# Side-chain preferences at the interface of a minibinder with FlgN

The surface covered by this binder is a broad, mostly helical face of FlgN, a flagellar biosynthesis protein from Desulfurobacterium. Leucines, isoleucines and other nonpolar residues lie among charged and polar ones, and several loops adjoin the helices. The binder is a 79-residue miniprotein with three helices.

Target sequence: MNVKEELDTLVKLLEEENILLKKGITEPKAADRLLQISKEKRNILAELAKLEAKDLNPFKETIEKIEELNKRNSLLLLNNMDMLEETVKALIPEEYIEVYSKDGKLAQNRSIFGKKV

Starting binder sequence: SKSYLQKVLEFIANGYSKRIAEYFPGDLGQYYKVLKYAAKALEAKEKYEKGELSEEDFNKAKKELLEVLKKSRELAKQQ

A model of the two together, with the target as the first chain:
């Protein structure tokens, strides 16, 4: 395994992910690519998890860049999850009428994906 | 114990798992499937509103989104 090459690939994936996440919920092809990026990142990160600190230390600056990119993308993803929930409720409201109280308040703080209980 | 850099990579691999699990306790890939079908339904809605898509085809796009969402809920319950 070439550690520098794997880390550079991870940077590229995160930069592409950033661009796609900024597009929000507008393009079906973006969702397909985001799924593929997620799989590729997971594979790279699984390989990197096997490394000792001595193998990572020469690449501290790159790993810190990856951390910052991931932090930005994670915030965009959470924001997109909020927007996706509202979009789904608007598109198929009949499916979610049961989760609101008669007062129009959300009687339960449930996501459309089923929160952990 | 793990070094600082090992911890950074581990945190990235978990993908903010606590906060994401509040919305989607299952596989992030299933979230992207729902996103894809929501985007397709929005695209269909816009075309329908412009008179470029039949009501039947718009309803089909909404039904496909509902089926993906139901599958996602079923998978989350298996945990």
């Amino acid at each position: 395994m070439n550690v520098k090459e794997e880390l550079d690939t991870l940077v590229k994936l995160l930069e592409e992910e950033n661009i796609l996440l900024k597009k929000g919920i507008t393009e079906p092809k973006a969702a397909d690519r985001l799924l593929q990026i997620s799989k590729e990142k997971r594979n790279i990160l699984a390989e990197l998890a096997k490394l000792e600190a001595k193998d990572l230390n020469p690449f501290k600056e790159t790993i810190e860049k990856i951390e910052e990119l991931n932090k930005r993308n994670s915030l965009l993803l959470l924001n997109n999850m909020d927007m996706l929930e509202e979009t789904v409720k608007a598109l198929i409201p009949e499916e979610y009428i049961e989760v609101y109280s008669k007062d129009g308040k959300l009687a339960q703080n449930r996501s459309i994906f089923g929160k952990k209980v | 114990s793990k070094s600082y850099l090992q911890k950074v990579l581990e945190f990235i691999a978990n993908g903010y798992s606590k906060r994401i699990a509040e919305y989607f306790p299952g596989d992030l890939g299933q979230y992207y499937k729902v996103l894809k079908y929501a985007a397709k339904a929005l695209e269909a809605k816009e075309k329908y509103e412009k008179g470029e898509l039949s009501e039947e085809d718009f309803n089909k796009a909404k039904k496909e989104l509902l089926e993906v969402l139901k599958k996602s809920r079923e998978l989350a319950k298996q945990q």

All structures and effects on binding described here come from computation rather than experiment. Each candidate carries mutations in the current lead, the best binder design so far, which is initially the starting sequence.

## 1. I12F+L42Q+L65I

Binder I12 rests against target L45, I66, E67 and N70, L42 against target I25, T87 and L91, and L65 against target V88 and L91. The candidate is predicted to bind more weakly than the starting design. F12 keeps most of the isoleucine's partners, but Q42 and I65 only graze FlgN, so lost packing around target L91 is a likely cause.

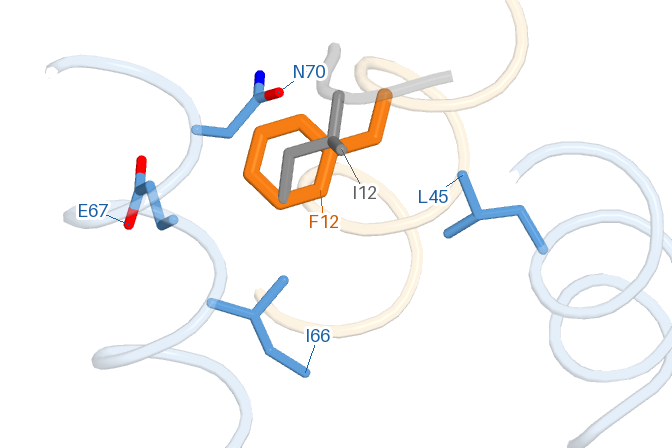
I12F beside target L45, I66, E67 and N70, with the old side chain gray, the new one orange and target residues blue. Each close-up shows one of several predicted models, with close polar atoms joined by dashes; the text follows the consensus of the predictions, so the two can differ.

## 2. E22R+Y32K

Binder E22 brushes target K115, while Y32 lies against target L34, L35 and L77. This candidate scores far below the current lead. K32 leaves the leucines and forms a salt bridge with target D32, while binder K36 loses its own bridge to that residue. Hydrophobic contact appears to be sacrificed for no net gain in charge pairing.

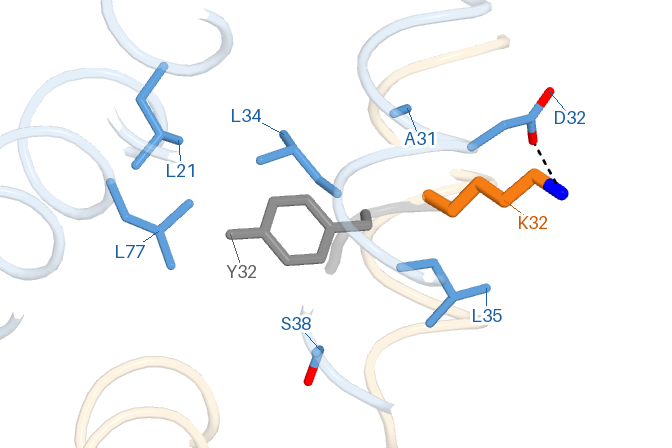
Y32K with target D32, L34, L35 and L77.

## 3. Q6V+A41Y

Binder Q6 hydrogen-bonds to the backbone of target L51, and A41 touches target L91. The mutant is expected to be a weaker binder. Valine's side chain cannot make that hydrogen bond. Y41 reaches target I92, but binder L42 and L65 each lose a nearby contact, which suggests crowding by the ring.

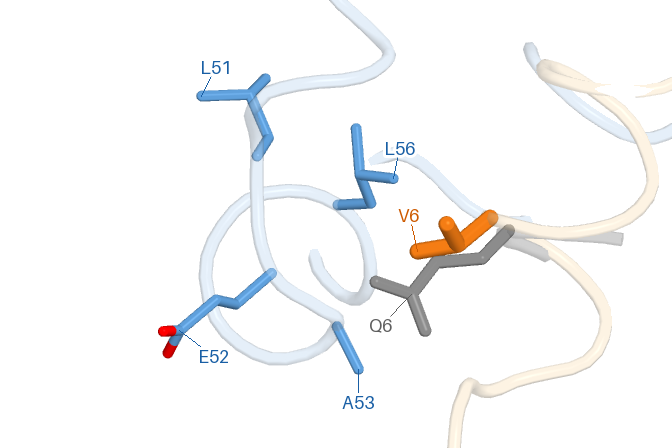
Q6V with target L51, E52, A53 and L56.

## 4. R19V+I20V

In binder helix 1, R19 contacts target L78, and I20 contacts target L77 and M81. The pair is predicted to bind more tightly and becomes the current lead. V19 retains target L78 and V20 target M81, while binder Y16 gains packing against target E17 and N73 and a hydrogen bond to K41. Shorter side chains may let this helix settle more favorably.

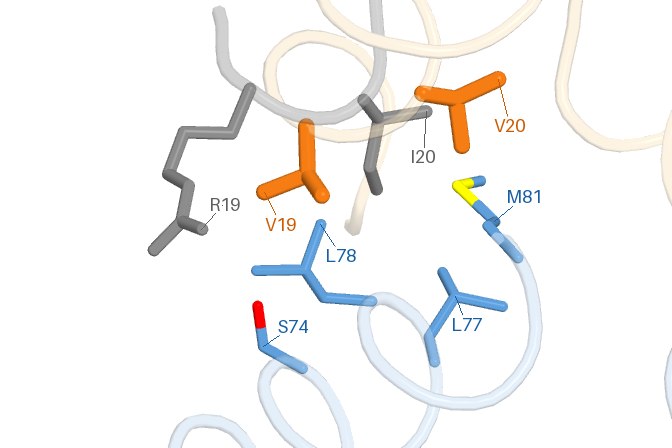
R19V and I20V with target S74, L77, L78 and M81.

## 5. F24Y+A38N

Binder F24, in a loop, meets target F113, and A38 scarcely reaches target L84, V88 and L91. By the model, this candidate is less likely to bind. Y24 adds target M81, and N38 fits against target L84, T87 and V88. The cost may come from burying a polar amide in mostly nonpolar surroundings, or from binder Y16 losing its bond to target K41.

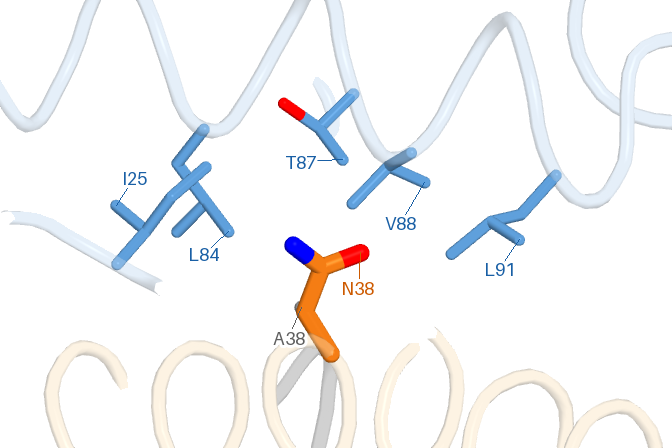
A38N with target I25, L84, T87, V88 and L91.

## 6. Y23F+Y31Q

Binder Y23 contacts target L78 and M81 and hydrogen-bonds to D82; binder Y31 covers target L77, M81 and L84. Replacing both gives a design that scores below the current lead. F23, lacking the hydroxyl, keeps only target L78, and Q31 makes little contact. Either loss could account for the decline.

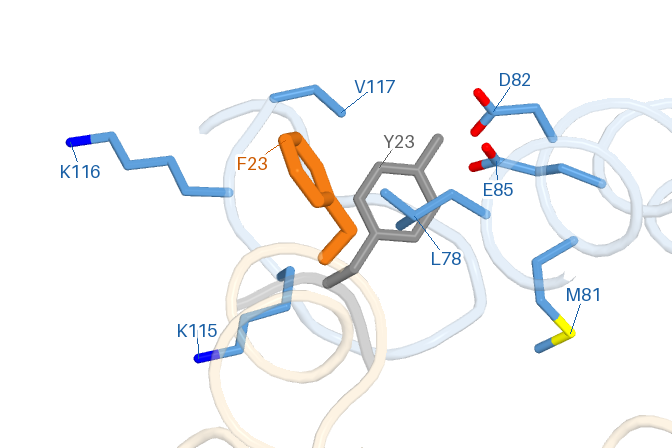
Y23F with target L78, M81 and D82.

## 7. P25K+Y32L

Binder loop residue P25 touches target F113, and Y32 sits on target L34 and L35. Predicted binding is much weaker. The new contacts do not readily explain this: L32 keeps both leucines, and K25 makes a backbone hydrogen bond with target F113. Proline's restraint on the loop or tyrosine's bulk may matter.

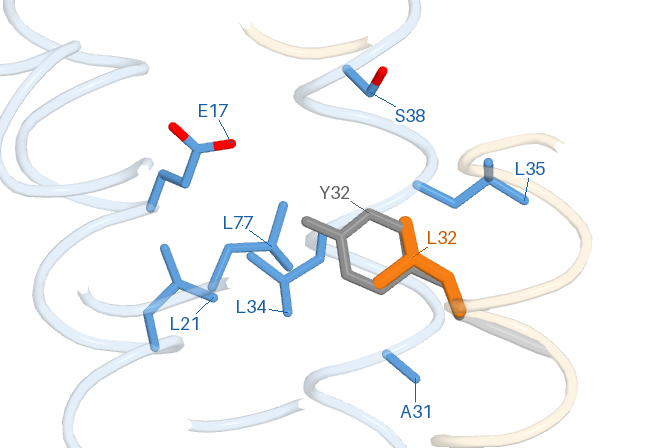
Y32L with target L34, L35 and neighboring residues.

## 8. V8M+G29A+A39L

Binder V8 contacts target I63 and E67, G29 lies near target L35, and A39 meets target E27 and P28. The candidate scores about level with the current lead and is not kept. M8 adds target E64, L39 adds target I25 and T26, and A29 remains marginal. Contacts lost by binder V34 and L35 may offset these gains.

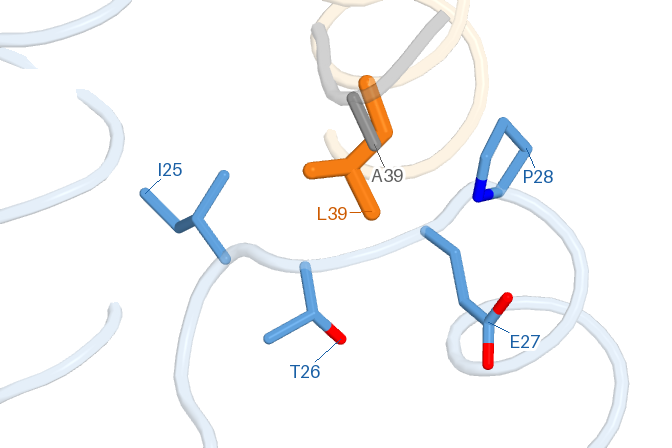
A39L with target I25, T26, E27 and P28.

## 9. Y23D+A41W

Binder Y23 engages target L78, M81 and D82, while A41 faces target L91. The model makes this candidate far less likely to bind. The binder shifts position, D23 has no stable partner, and W41 lies against target V88. A carboxylate near target D82 and a bulky indole in place of a methyl group are both plausible causes.

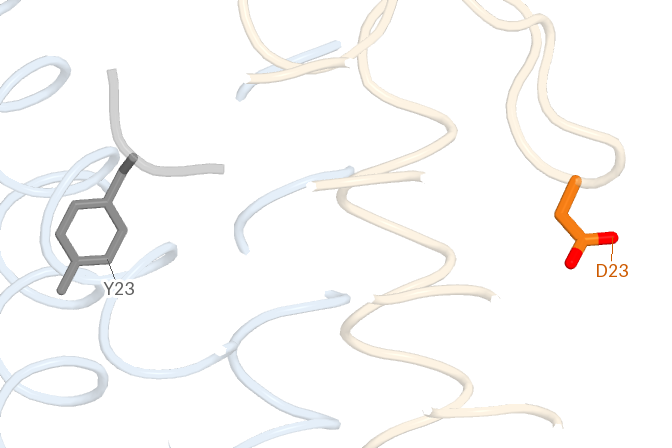
Y23D, with the old binder superimposed on the new pose.

## 10. L5Q+I12V

Binder L5 lies against target L56, K60 and I63, and I12 against target L45, I66, E67 and N70. This candidate is expected to be a stronger binder, and both mutations carry forward. Q5 keeps target L56 and I63, V12 keeps target L45 and N70, and binder Y4 moves its hydrogen bond from target E64 to E67. Contacts thin overall, so they offer no clear explanation.

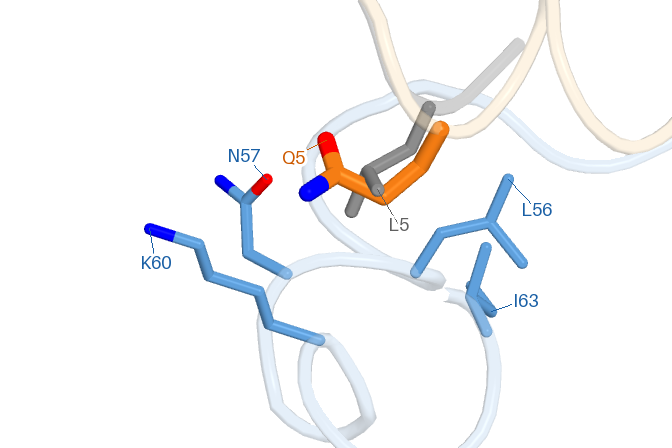
L5Q with target L56, N57, K60 and I63.

## 11. V8I+V20L

Binder V8 touches target I63 and E67, and V20 touches target M81. With both enlarged, the design scores below the current lead. I8 and L20 keep the same partners, and other helix 1 residues gain some. The contacts leave the result unexplained, although the added bulk may fit less comfortably.

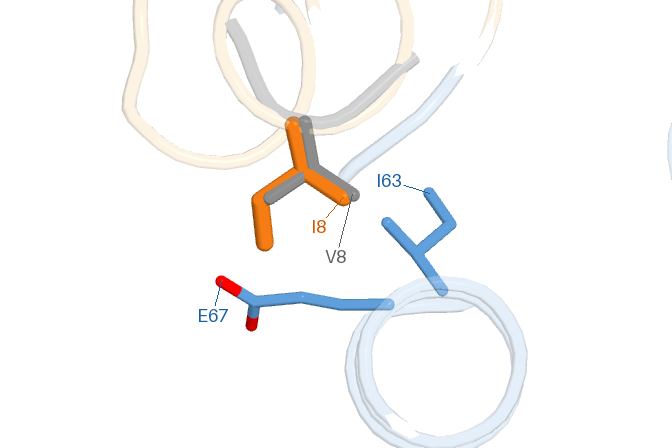
V8I with target I63 and E67.

## 12. V8D+L9M

Binder V8 faces target I63 and E67, while L9 nestles among target L45, L48 and L56. The expected result is a much weaker binder. D8 loses steady contact, M9 lies against target L45 and I66, and binder Y4 loses its bond to target E67. Repulsion between the aspartate and that glutamate probably contributes.

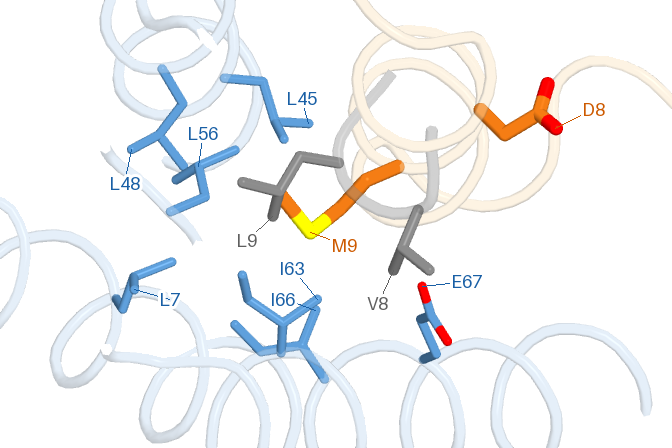
V8D and L9M with target L45, L48, L56, I63, I66 and E67.

## 13. K40R+L66M+R73K

Binder K40 contacts target P28, L66 contacts target I92, and R73 skims target I112. Predicted binding is essentially unchanged, and the current lead stays. R40 keeps its partner, M66 adds target P93 and Y96, and K73 hydrogen-bonds to the backbone of target Y96. Preserving charge or hydrophobicity seems sufficient here.

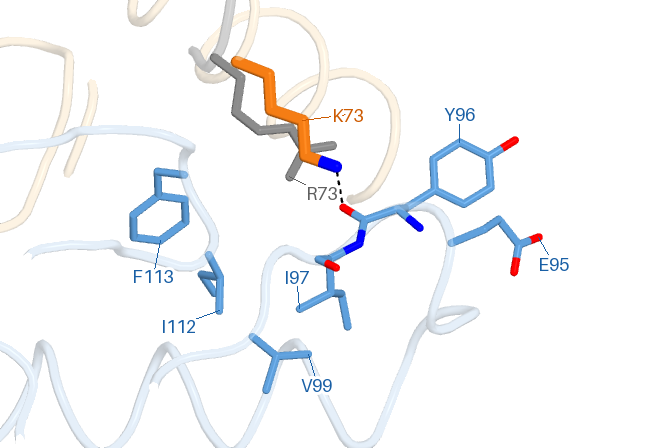
R73K with target E95, Y96, I112 and F113.

## 14. Y4K+Y16H

Binder Y4 hydrogen-bonds to target E67, while Y16 bonds to target E17 and K41 and lies against N73, S74 and L77. The candidate scores about the same as the current lead and is set aside. K4 has no lasting contact, but H16 bonds to target E17 and S74 and keeps most of the packing. One polar ring apparently substitutes for another.

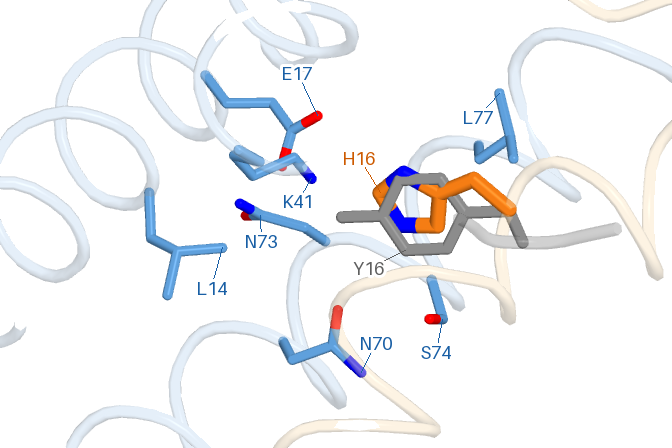
Y16H with target E17, K41, N73, S74 and L77.

## 15. E22R+L28N+A38V

Binder E22 grazes target K115, L28 contacts target L77, and A38 only just reaches target I25, L84 and L91. This candidate scores above the current lead and replaces it. R22 stays peripheral and N28 has no steady partner, whereas V38 fits against target I25, L84 and T87. Nonpolar filling of this space is a plausible reason, consistent with the poorer asparagine candidate, though no variant isolates it.

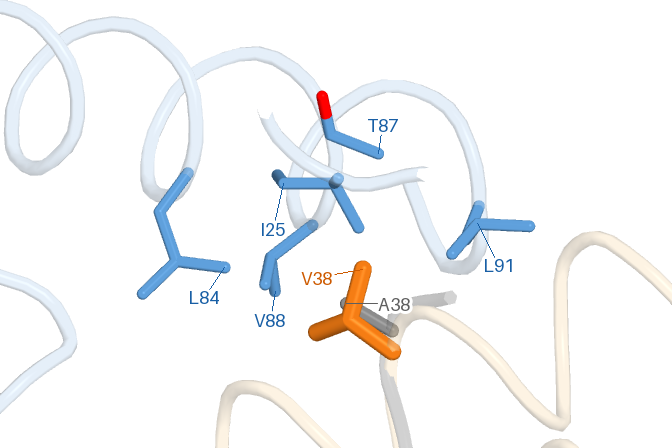
A38V with target I25, L84, T87, V88 and L91.

## 16. V34M+L42T

Binder V34 meets target L84, and L42 spans target I25, T87 and L91. The pair is predicted to bind far more weakly. M34 adds target F113, but T42 hardly reaches FlgN. As in candidate 1, a polar replacement at position 42 loses packing, suggesting a need for leucine's hydrophobic bulk.

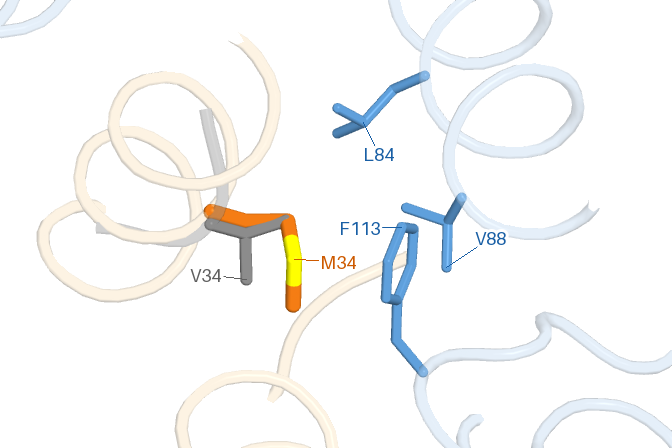
V34M with target L84, V88 and F113.

## 17. P25Q+K77E

Binder P25 now only brushes target K115, and K77 has no stable partner. The candidate is much less likely to bind, according to the model. Q25 makes no steady contact, E77 gains a salt bridge with target R110, and binder L9, V12 and Y16 lose some packing. The effect may be indirect, with proline helping to position the flanking helices.

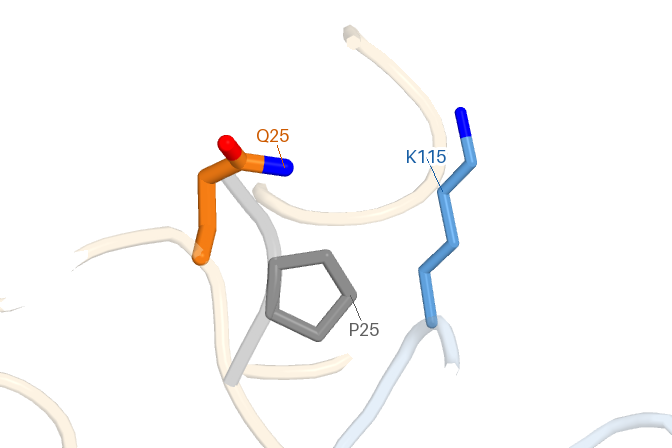
P25Q with target K115.

## 18. P25A+K45P+L69V

Binder P25 lies near target K115, K45 touches target L91, and L69 contacts target V88 and F113. This combination scores far below the current lead. The binder cannot be placed reliably, so its new contacts are unknown. Proline at position 45 could disrupt helix 2, though the altered loop and shorter residue 69 may also contribute.

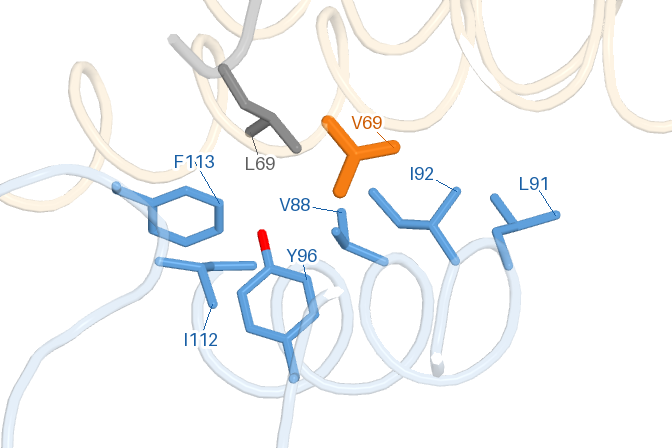
L69V, superimposed on the earlier design's pose, with target V88, I92 and F113.

## 19. Y4M+Y16H+L69D

Binder Y4 bonds to target E67, Y16 contacts target E17, L21, N73 and L77, and L69 meets target V88 and F113. The mutant is expected to be a far weaker binder. M4 loses contact, H16 keeps only target L77, and D69 instead touches target I92 and bonds to Y96. Since candidate 14 tolerates changes at positions 4 and 16, charge at the hydrophobic position 69 is the likeliest cause.

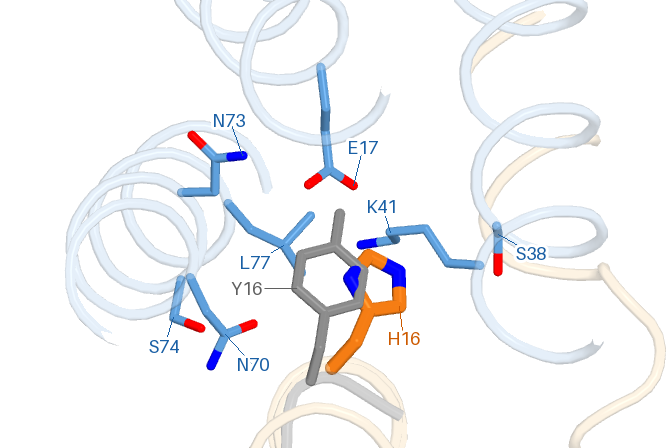
Y16H with target E17, N73, S74 and L77.

## The final design and what the predictions favor

The best design is candidate 15, which carries L5Q+I12V+R19V+I20V+E22R+L28N+A38V. It scores far above the starting design, and its interface is predicted with confidence.

Final binder sequence: SKSYQQKVLEFVANGYSKVVARYFPGDNGQYYKVLKYVAKALEAKEKYEKGELSEEDFNKAKKELLEVLKKSRELAKQQ

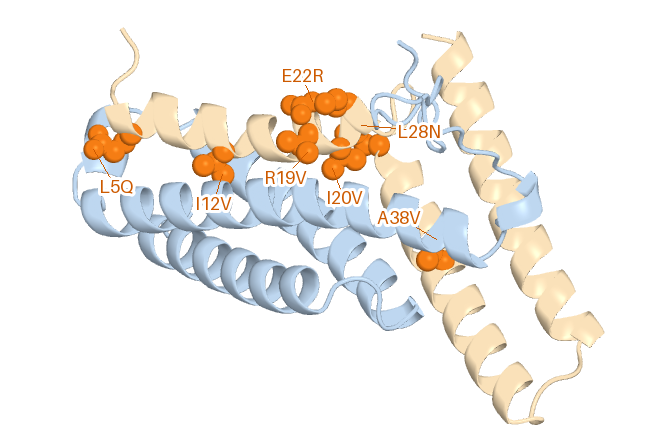
The final complex, with FlgN pale blue, the binder pale orange and side chains that differ from the start as orange spheres.

The predictions favor a broad hydrophobic interface with closely matched side-chain sizes, although each positional preference is inferred from combined mutations. In helix 1, they favor compact valines at binder positions 12, 19 and 20, facing target L45, I66, L77 and L78, and nonpolar residues at 8 and 9 against target I63. A ring suits position 16, where histidine can be tolerated. Binder Y23, F24, Y31 and Y32 supply aromatic surface against target M81, F113, L34 and L35.

In helix 2, the favored arrangement is valine at 38, alanine at 41 and leucine at 42, together covering target I25, L84, T87 and L91. Binder L69 extends the nonpolar surface to target V88 and F113. Polar links complement this packing, notably from binder Q6 to the backbone of target L51 and from binder K36 to target D32.

The predictions argue against acidic residues at binder positions 8, 23 and 69, polar residues at 38 and 42, large rings at 41, and replacement of Y31, Y32 or the loop residue P25. Added contacts alone are a poor guide, since several candidates gain them and still score lower.